Researcher: The target is the flagellar FliJ protein from Caldimonas.

Target sequence: MHPSLQPLMLALEVAERDRDQAQSTVLRLRHQMEAAQSQARQLEDYRRDYQQRWGERFQTQGSVQIMHCYHGFMSRLDQAGTHQQAAVQRIQHHLDQAVQVLREREMRAASIRKLIERRQNEIDKARSRQEQKLTDEQASRIAWARRAAGSNDLAIA

Starting minibinder: MSPADERMERAFDYIEQNIRFNKEVFAEDLAAARASGASDDEREAAEAFYELLKLTDDLKELRALRREWRALMRELRKDPEFRRRLFD

In silico complex, binder last:
Amino acid sequence: MHPSLQPLMLALEVAERDRDQAQSTVLRLRHQMEAAQSQARQLEDYRRDYQQRWGERFQTQGSVQIMHCYHGFMSRLDQAGTHQQAAVQRIQHHLDQAVQVLREREMRAASIRKLIERRQNEIDKARSRQEQKLTDEQASRIAWARRAAGSNDLAIA
Amino acid sequence: MSPADERMERAFDYIEQNIRFNKEVFAEDLAAARASGASDDEREAAEAFYELLKLTDDLKELRALRREWRALMRELRKDPEFRRRLFD
């Protein structure tokens, strides 16, 4: 590995590790969002089921104590549903921020990869020019040696 | 305890587990941000959110809901007509 690439390769390793960590955070938040949304739907379903199943019967057939307990439970269940919807919105906000962090880390890694490509291309071009220069110098040296050998042959002769 | 009561108790347990799981995930994200050398802004945002989660009393609210549901069930069991319907 060319020594001038080593700092860039280390920077890429760090950037890719950071990107992988950001991706793990996004995946955790997506799972948490799915759970929170399911919980919010469950609370809403319970509220509707109890209101539909019990509401009419308690209004026509319920004792004062049954009606009091039903209203207390339904009020608290509605409050829990409202709090869970707020929790879903908070998780969505953090998920959006985590996705932005992931995008930034992906861009940083991509930028470093482009720098490595440009540096490798510069190294390859310099090596190709040096190889051509050495080939041209060898050909010139061979032509000179043939001319000198021809001159020496004539003098001997 | 009726099959319907048991299903509702399991639902309360499930909600409580989800609340605890969510708090654990954010605590793990904060610890990871501190360990990874995340930027000062990212670390500060994670710390502020974690402190907000500690101030949230979702478990207290869930337990109050459980108490009121149990009070309703006790009153329903006292009435023979409604008690029979708890097993359906």
């Amino acid at each position: 590995m060319h020594p001038s690439l080593q700092p860039l390769m280390l920077a890429l390793e760090v950037a890719e590790r950071d990107r992988d960590q950001a991706q793990s955070t996004v995946l955790r938040l997506r799972h948490q969002m799915e759970a929170a949304q399911s919980q919010a739907r469950q609370l809403e379903d319970y509220r509707r089921d109890y209101q539909q199943r019990w509401g009419e019967r308690f209004q026509t057939q319920g004792s004062v104590q049954i009606m009091h307990c039903y209203h207390g439970f339904m009020s608290r269940l509605d409050q829990a549903g409202t709090h869970q919807q707020a929790a879903v919105q908070r998780i969505q906000h953090h998920l959006d921020q985590a996705v932005q962090v992931l995008r930034e880390r992906e861009m940083r890694a991509a930028s470093i990869r482009k720098l490595i490509e440009r540096r490798q291309n510069e190294i390859d071009k310099a090596r190709s020019r040096q190889e051509q220069k050495l080939t041209d110098e060898q050909a010139s040296r061979i032509a000179w040696a043939r001319r000198a050998a021809g001159s020496n042959d004539l003098a001997i002769a | 305890m009726s099959p319907a009561d048991e299903r509702m108790e399991r639902a309360f347990d499930y909600i409580e587990q989800n609340i605890r799981f969510n708090k654990e995930v954010f605590a793990e994200d904060l610890a990871a941000a501190r360990a990874s050398g995340a930027s000062d802004d990212e670390r500060e945002a994670a710390e502020a959110f974690y402190e907000l989660l500690k101030l949230t009393d979702d478990l207290k609210e869930l337990r109050a809901l459980r108490r009121e549901w149990r009070a309703l069930m006790r009153e329903l069991r006292k009435d023979p007509e409604f008690r029979r319907r708890l097993f359906d």

Modeller: All the structures and binding outcomes here are predicted, and none is measured.

Researcher: What does A11F do in the binder's first helix?

Modeller: Ala11 has no contacts to go by, since the starting design has no reliable placement on the target. The variant ranks better and becomes the parent sequence. Phe11 rests against target Gln42 and Leu43, so a larger hydrophobic side chain probably provides an anchor that a methyl group cannot.

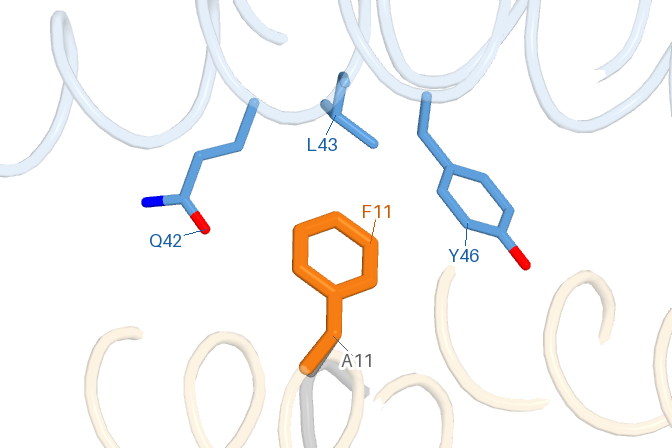
A11F beside target Gln42, Leu43 and Tyr46, with the old side chain gray, the new one orange and target residues blue. Dashes in these pictures mark polar contacts in a single prediction; some don't hold up in repeat predictions, and the text doesn't count them.

Researcher: And E68L/L72R, in the second helix?

Modeller: Glu68 lies against target Gly72 and Phe73, and Leu72 against target Cys69, Tyr70 and Phe73. Predicted affinity falls, and the pair is dropped. The binder no longer docks convincingly. Putting a charged arginine into a hydrophobic patch is a plausible cause, though the two swaps are not separated.

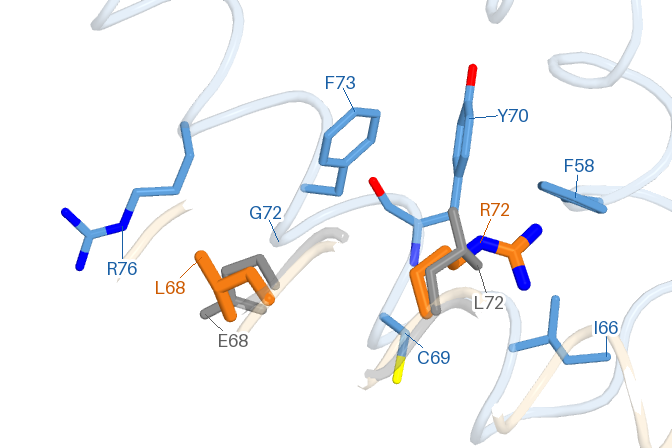
E68L/L72R overlaid on the earlier pose, near target Cys69, Tyr70, Gly72 and Phe73.

Researcher: What about L76F, a turn further along?

Modeller: Leu76 nestles among target Trp54, Phe58 and Ile66. With phenylalanine the modelled interaction gets weaker, so leucine stays. No dependable pose emerges, perhaps because a rigid ring is too bulky for that space.

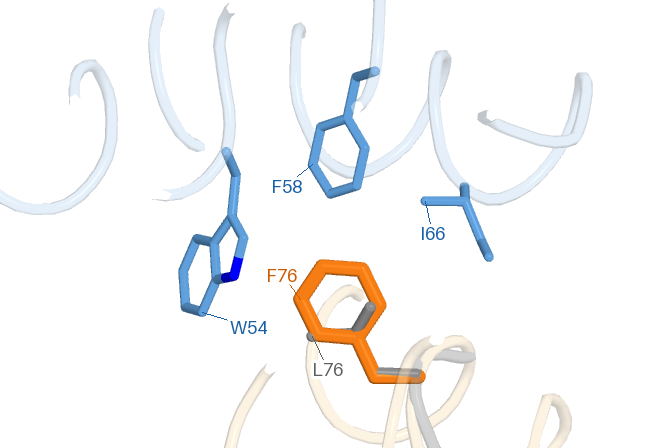
L76F with target Trp54, Phe58 and Ile66.

Researcher: How does F11L compare?

Modeller: Phe11 contacts target Gln42 and Leu43. The variant ranks about the same, and the parent sequence keeps phenylalanine. Leu11 meets target Gln42 and Tyr46, which suggests that hydrophobic bulk matters more here than aromaticity.

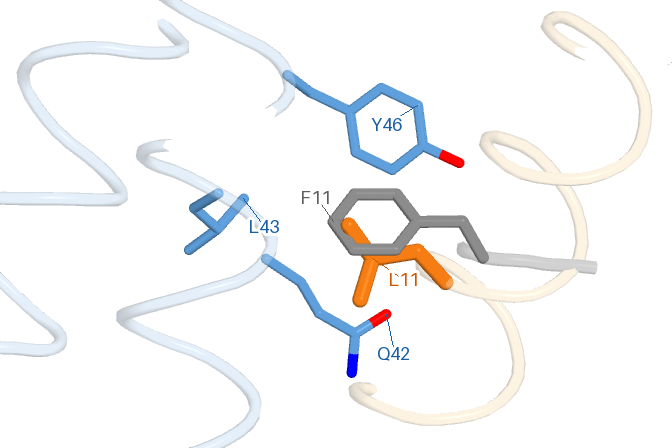
F11L with target Gln42, Leu43 and Tyr46.

Researcher: What happens with D58T/E75D in the second helix?

Modeller: Asp58 hydrogen-bonds to target His83, while Glu75 leans on target Gln65 and Ile66. Predicted affinity is essentially unchanged, and neither swap is kept. Thr58 sits against His83, but Asp75 finds no lasting partner. The binder also shifts: its Phe11 leaves target Gln42 and Leu43 for Phe73 and Leu77, and its Ala4 reaches target Trp54. The gains may offset the losses.

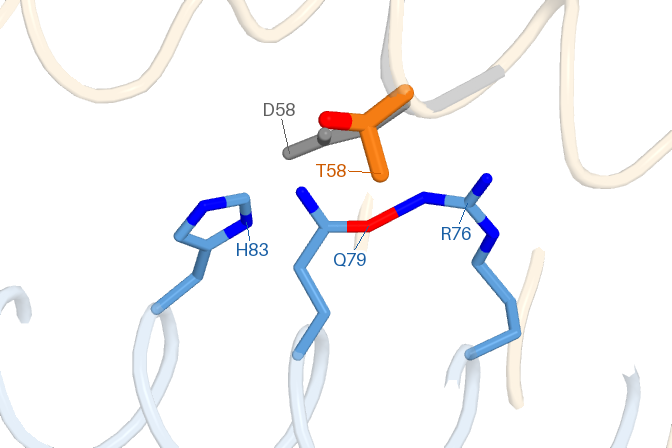
D58T near target Arg76, Gln79 and His83, with the old binder overlaid on the new pose.

Researcher: And W69R, in the same helix?

Modeller: Trp69 hydrogen-bonds to target Tyr50 and presses against both that ring and Phe73. This variant ranks worse and is set aside. Its placement becomes uncertain. Arginine can donate hydrogen bonds, but it probably cannot replace the broad indole surface among these aromatic rings.

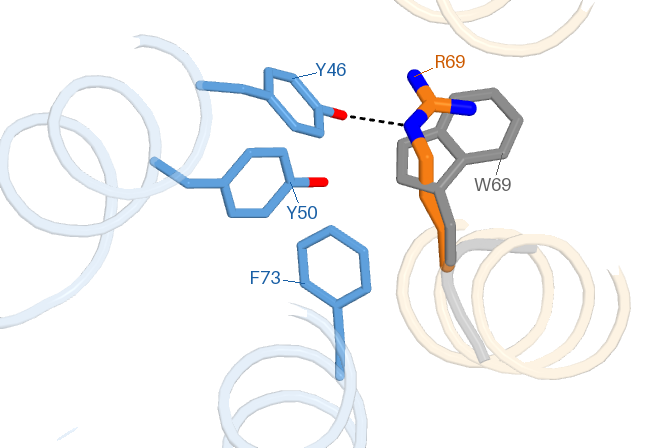
W69R with target Tyr46, Tyr50 and Phe73.

Researcher: Back in the first helix, what does I15S do?

Modeller: Ile15 only grazes target Gln39 and Leu43. Predicted affinity rises, and I15S joins A11F in the parent sequence. Ser15 itself just brushes Gln39, but binder Phe11 now settles against that residue. Further off, binder Glu61 hydrogen-bonds to target His83, and binder Glu68 forms a salt bridge with target Arg76. A smaller side chain may let the helices seat more closely.

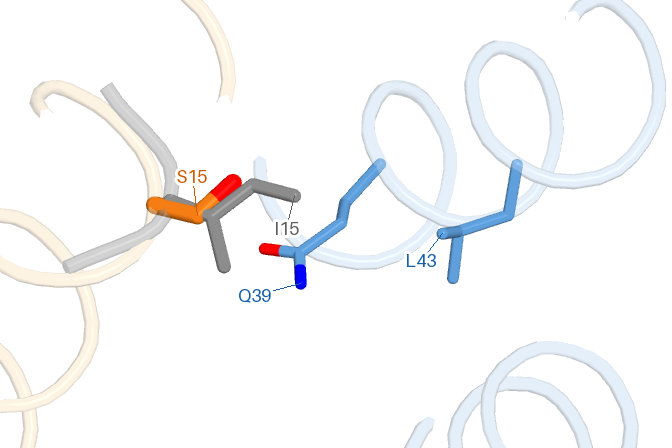
I15S with target Gln39 and Leu43.

Researcher: How does F49L fare?

Modeller: Phe49, in the second helix, touches target His94. The modelled interaction holds about level, so Phe49 remains. Leu49 has no consistent contact, and the first helix loses some packing on target Leu29, Gln32 and Gln39, while binder Glu75 gains target Cys69. The ring's contact with His94 seems dispensable.

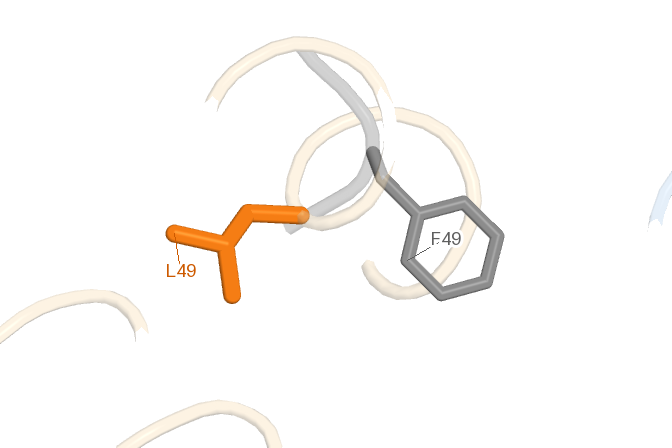
F49L with the old binder overlaid on the new pose and no target residue near enough to draw.

Researcher: What about the isomer swap L72I?

Modeller: Leu72 fits among target Tyr50, Cys69, Tyr70 and Phe73. Predicted affinity falls sharply, and leucine is retained. The variant has no credible docking position. Isoleucine branches closer to the backbone and suits helices less well, so this site probably depends on shape as well as hydrophobicity.

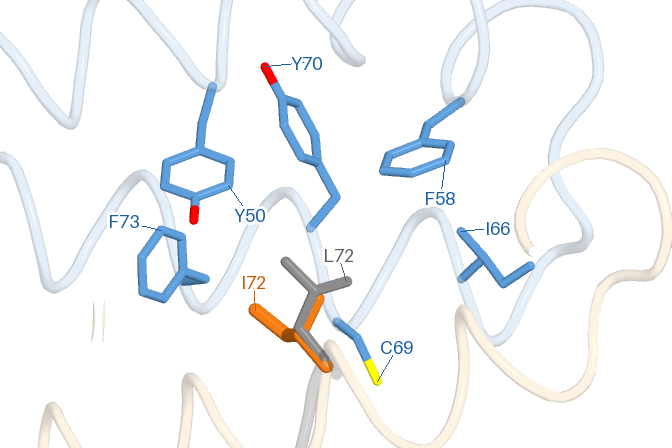
L72I with target Tyr50, Cys69, Tyr70 and Phe73.

Researcher: And L76N?

Modeller: In the current parent sequence, Leu76 lies against target Phe58 and Ile66. The variant ranks far worse and is discarded. The prediction cannot place it reliably. Asparagine is close to leucine in size, but burying its polar amide against these nonpolar side chains is likely costly.

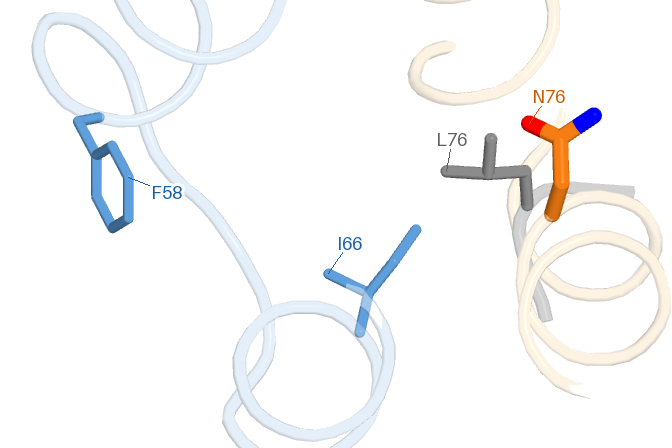
L76N with target Phe58 and Ile66.

Researcher: In the third helix, what comes of R85P?

Modeller: Arg85 rests on target Trp54 and Arg57, which puts two positive charges close together. The modelled interaction gets weaker, so arginine stays. Pro85 makes no stable contact. Although binder Met73 gains target Trp54, binder Phe82 loses it, and binder Leu72 loses target Tyr50. Lost packing and proline's disruption of the helix may outweigh any relief from charge repulsion.

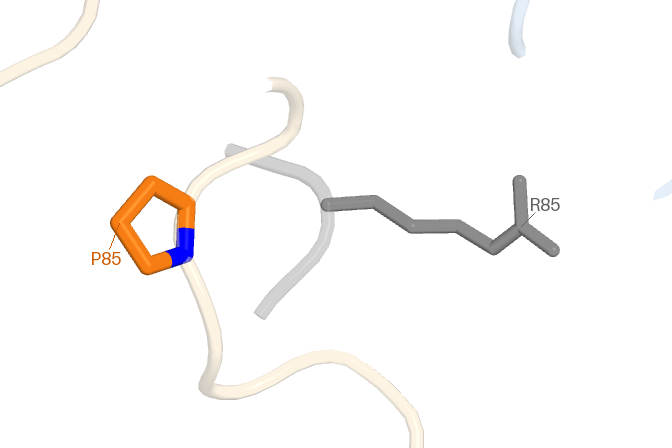
R85P with the old binder overlaid on the new pose and no target residue within drawing range.

Researcher: What does F82V do nearby?

Modeller: Phe82 spreads across target Trp54, Arg57, Phe58, Gln61, Gly62 and Ile66. There is a large fall in predicted affinity, and the swap is rejected. No trustworthy pose remains. Short, beta-branched valine probably cannot reach far enough into this patch.

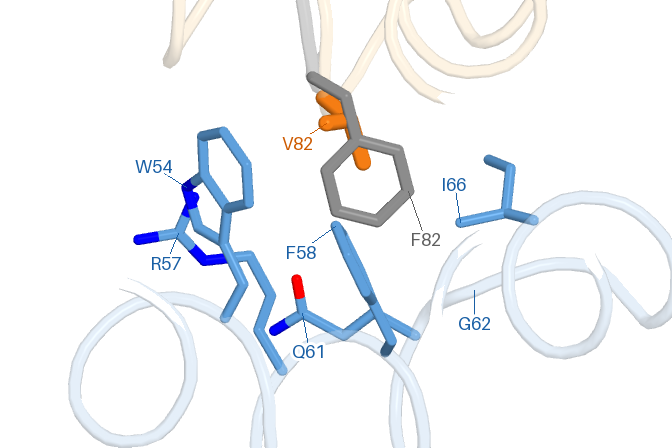
F82V with target Trp54, Arg57, Phe58 and Ile66.

Researcher: And K54G/F82L?

Modeller: Binder Lys54, in the second helix, has no regular partner, while Phe82 covers the patch just described. The variant ranks better, and both swaps enter the parent sequence. Leu82 keeps target Phe58 and Ile66, and Gly54 skims target Arg90. Binder Leu53 gains a backbone hydrogen bond to Arg90 and meets target His94. Binder Glu61 moves its hydrogen bond from target His83 to Gln79, and binder Glu68 loses its salt bridge. Leucine may have the reach that valine lacks, but neither swap can be credited alone.

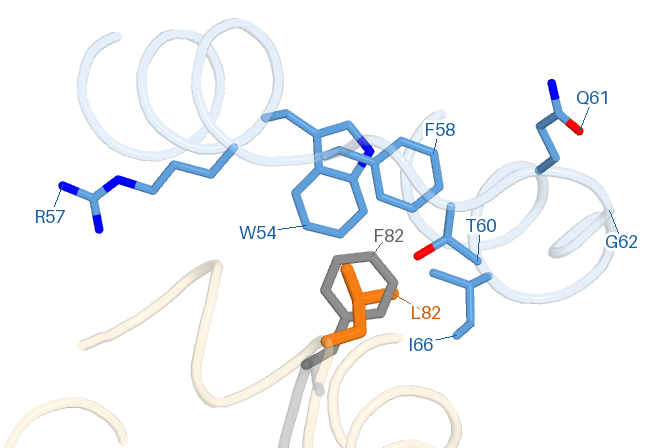
F82L with target Trp54, Arg57, Phe58 and Ile66.

Researcher: How does L76Y turn out?

Modeller: Leu76 now contacts target Trp54 and Ile66. The modelled interaction gets much weaker, leaving the parent sequence as it is. Tyr76 makes only glancing contact with target Phe58 and Ile66, and binder Glu61 loses its hydrogen bond to target Gln79. Taken with phenylalanine and asparagine, this points to a site that needs a nonpolar side chain of moderate size.

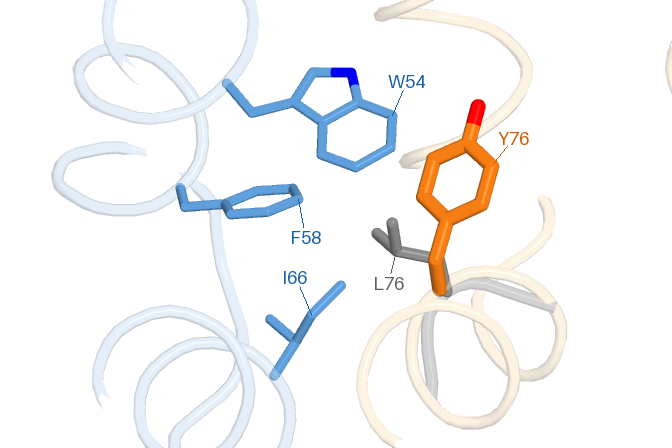
L76Y with target Trp54, Phe58 and Ile66.

Researcher: What about F26Y in the first helix?

Modeller: Phe26 is only loosely in touch with target Arg28 and Gln32. Predicted affinity rises, and the swap is carried forward. Tyr26 lies against Gln32 and hydrogen-bonds to it. Binder Arg85 gains a hydrogen bond to the backbone of target Arg57, while binder Phe49 and Leu53 let go of target His94. The added hydroxyl plausibly suits this polar part of the target.

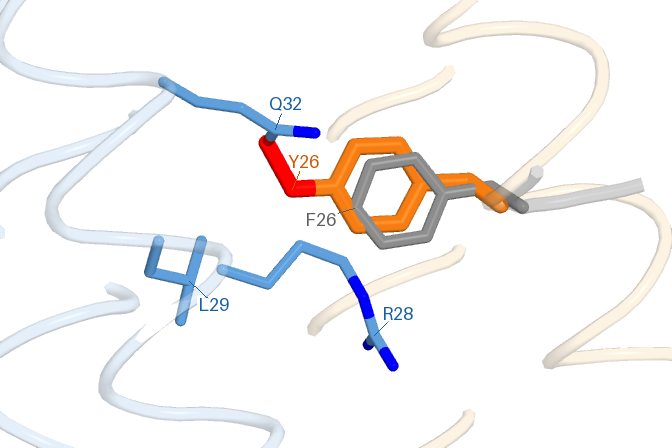
F26Y with target Arg28, Leu29 and Gln32.

Researcher: And L86M in the third helix?

Modeller: Leu86 sits against target Trp54, Arg57 and Phe58, with backbone hydrogen bonds to Arg53 and Arg57. Methionine ranks worse and is not adopted. It still touches Trp54 and Phe58, but those hydrogen bonds disappear, as does the one from binder Arg85. Its more flexible side chain may hold this end of the binder less firmly.

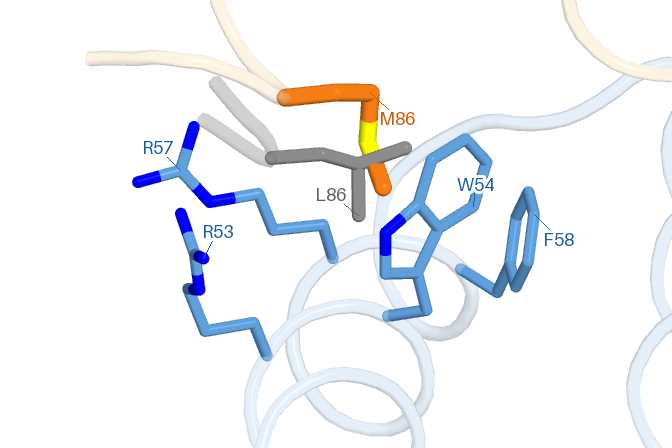
L86M with target Arg53, Trp54, Arg57 and Phe58.

Researcher: What does M8F do in the first helix?

Modeller: Met8 lies against target Tyr46 and Phe73. Predicted affinity falls, so methionine stays. Phe8 keeps those partners and adds target Tyr50, but binder Trp69 loses its hydrogen bond to Tyr50 and binder Leu72 loses its packing there. The new ring appears to crowd out its neighbours' contacts.

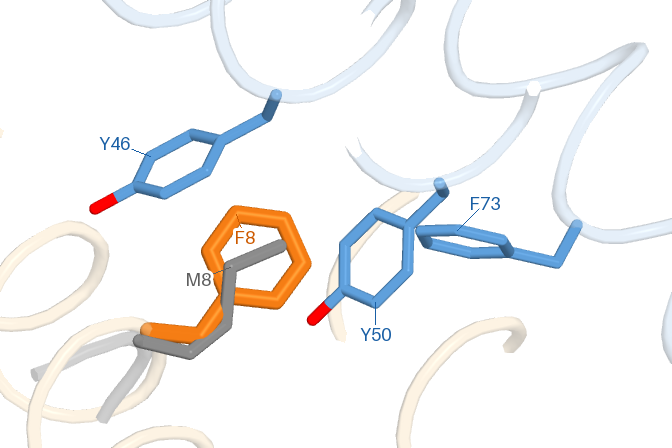
M8F with target Tyr46, Tyr50 and Phe73.

Researcher: Which design is best overall?

Modeller: The one carrying A11F/I15S/F26Y/K54G/F82L. It ranks far better than the start, and its interface is predicted with confidence.

Its sequence is: MSPADERMERFFDYSEQNIRFNKEVYAEDLAAARASGASDDEREAAEAFYELLGLTDDLKELRALRREWRALMRELRKDPELRRRLFD

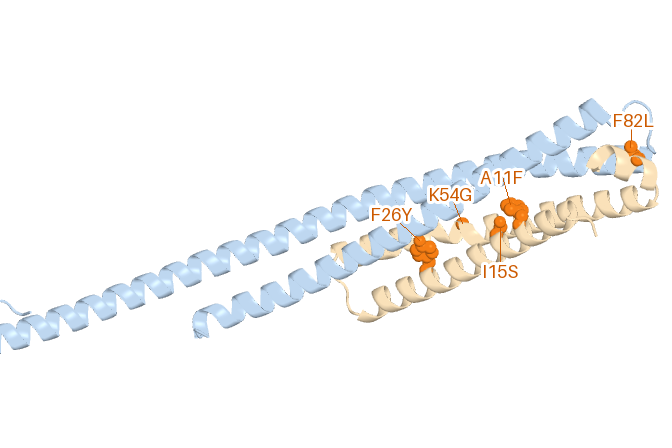
The whole final complex, with the target pale blue, the binder pale orange and side chains that differ from the start as orange spheres.

Researcher: So what does this target want from a binder?

Modeller: The predictions favor closely fitted hydrophobic side chains over target Tyr50, Trp54, Phe58, Ile66 and Phe73. On the binder, that means tryptophan at 69 for packing and a hydrogen bond, and leucine at 72, 76 and 86. Position 82 needs reach, supplied by phenylalanine or by leucine, the latter seen only alongside Gly54.

In the first helix, they favor flexible methionine at 8, a large hydrophobe such as phenylalanine or leucine at 11, small serine at 15, and tyrosine at 26 to hydrogen-bond with target Gln32. Binder Arg85 bonds to the target backbone. Binder Asp29, Asp58 and Glu61 form modelled salt bridges with target Arg28, Arg90 and Arg76 respectively, though no variant isolates their value.

The predictions disfavor beta-branched replacements at binder positions 72 and 82, aromatic rings or a polar amide at 76, arginine in the hydrophobic centre of the interface, proline at 85 and methionine at 86. They also argue against extra bulk at 8, where a new contact comes at the expense of existing ones.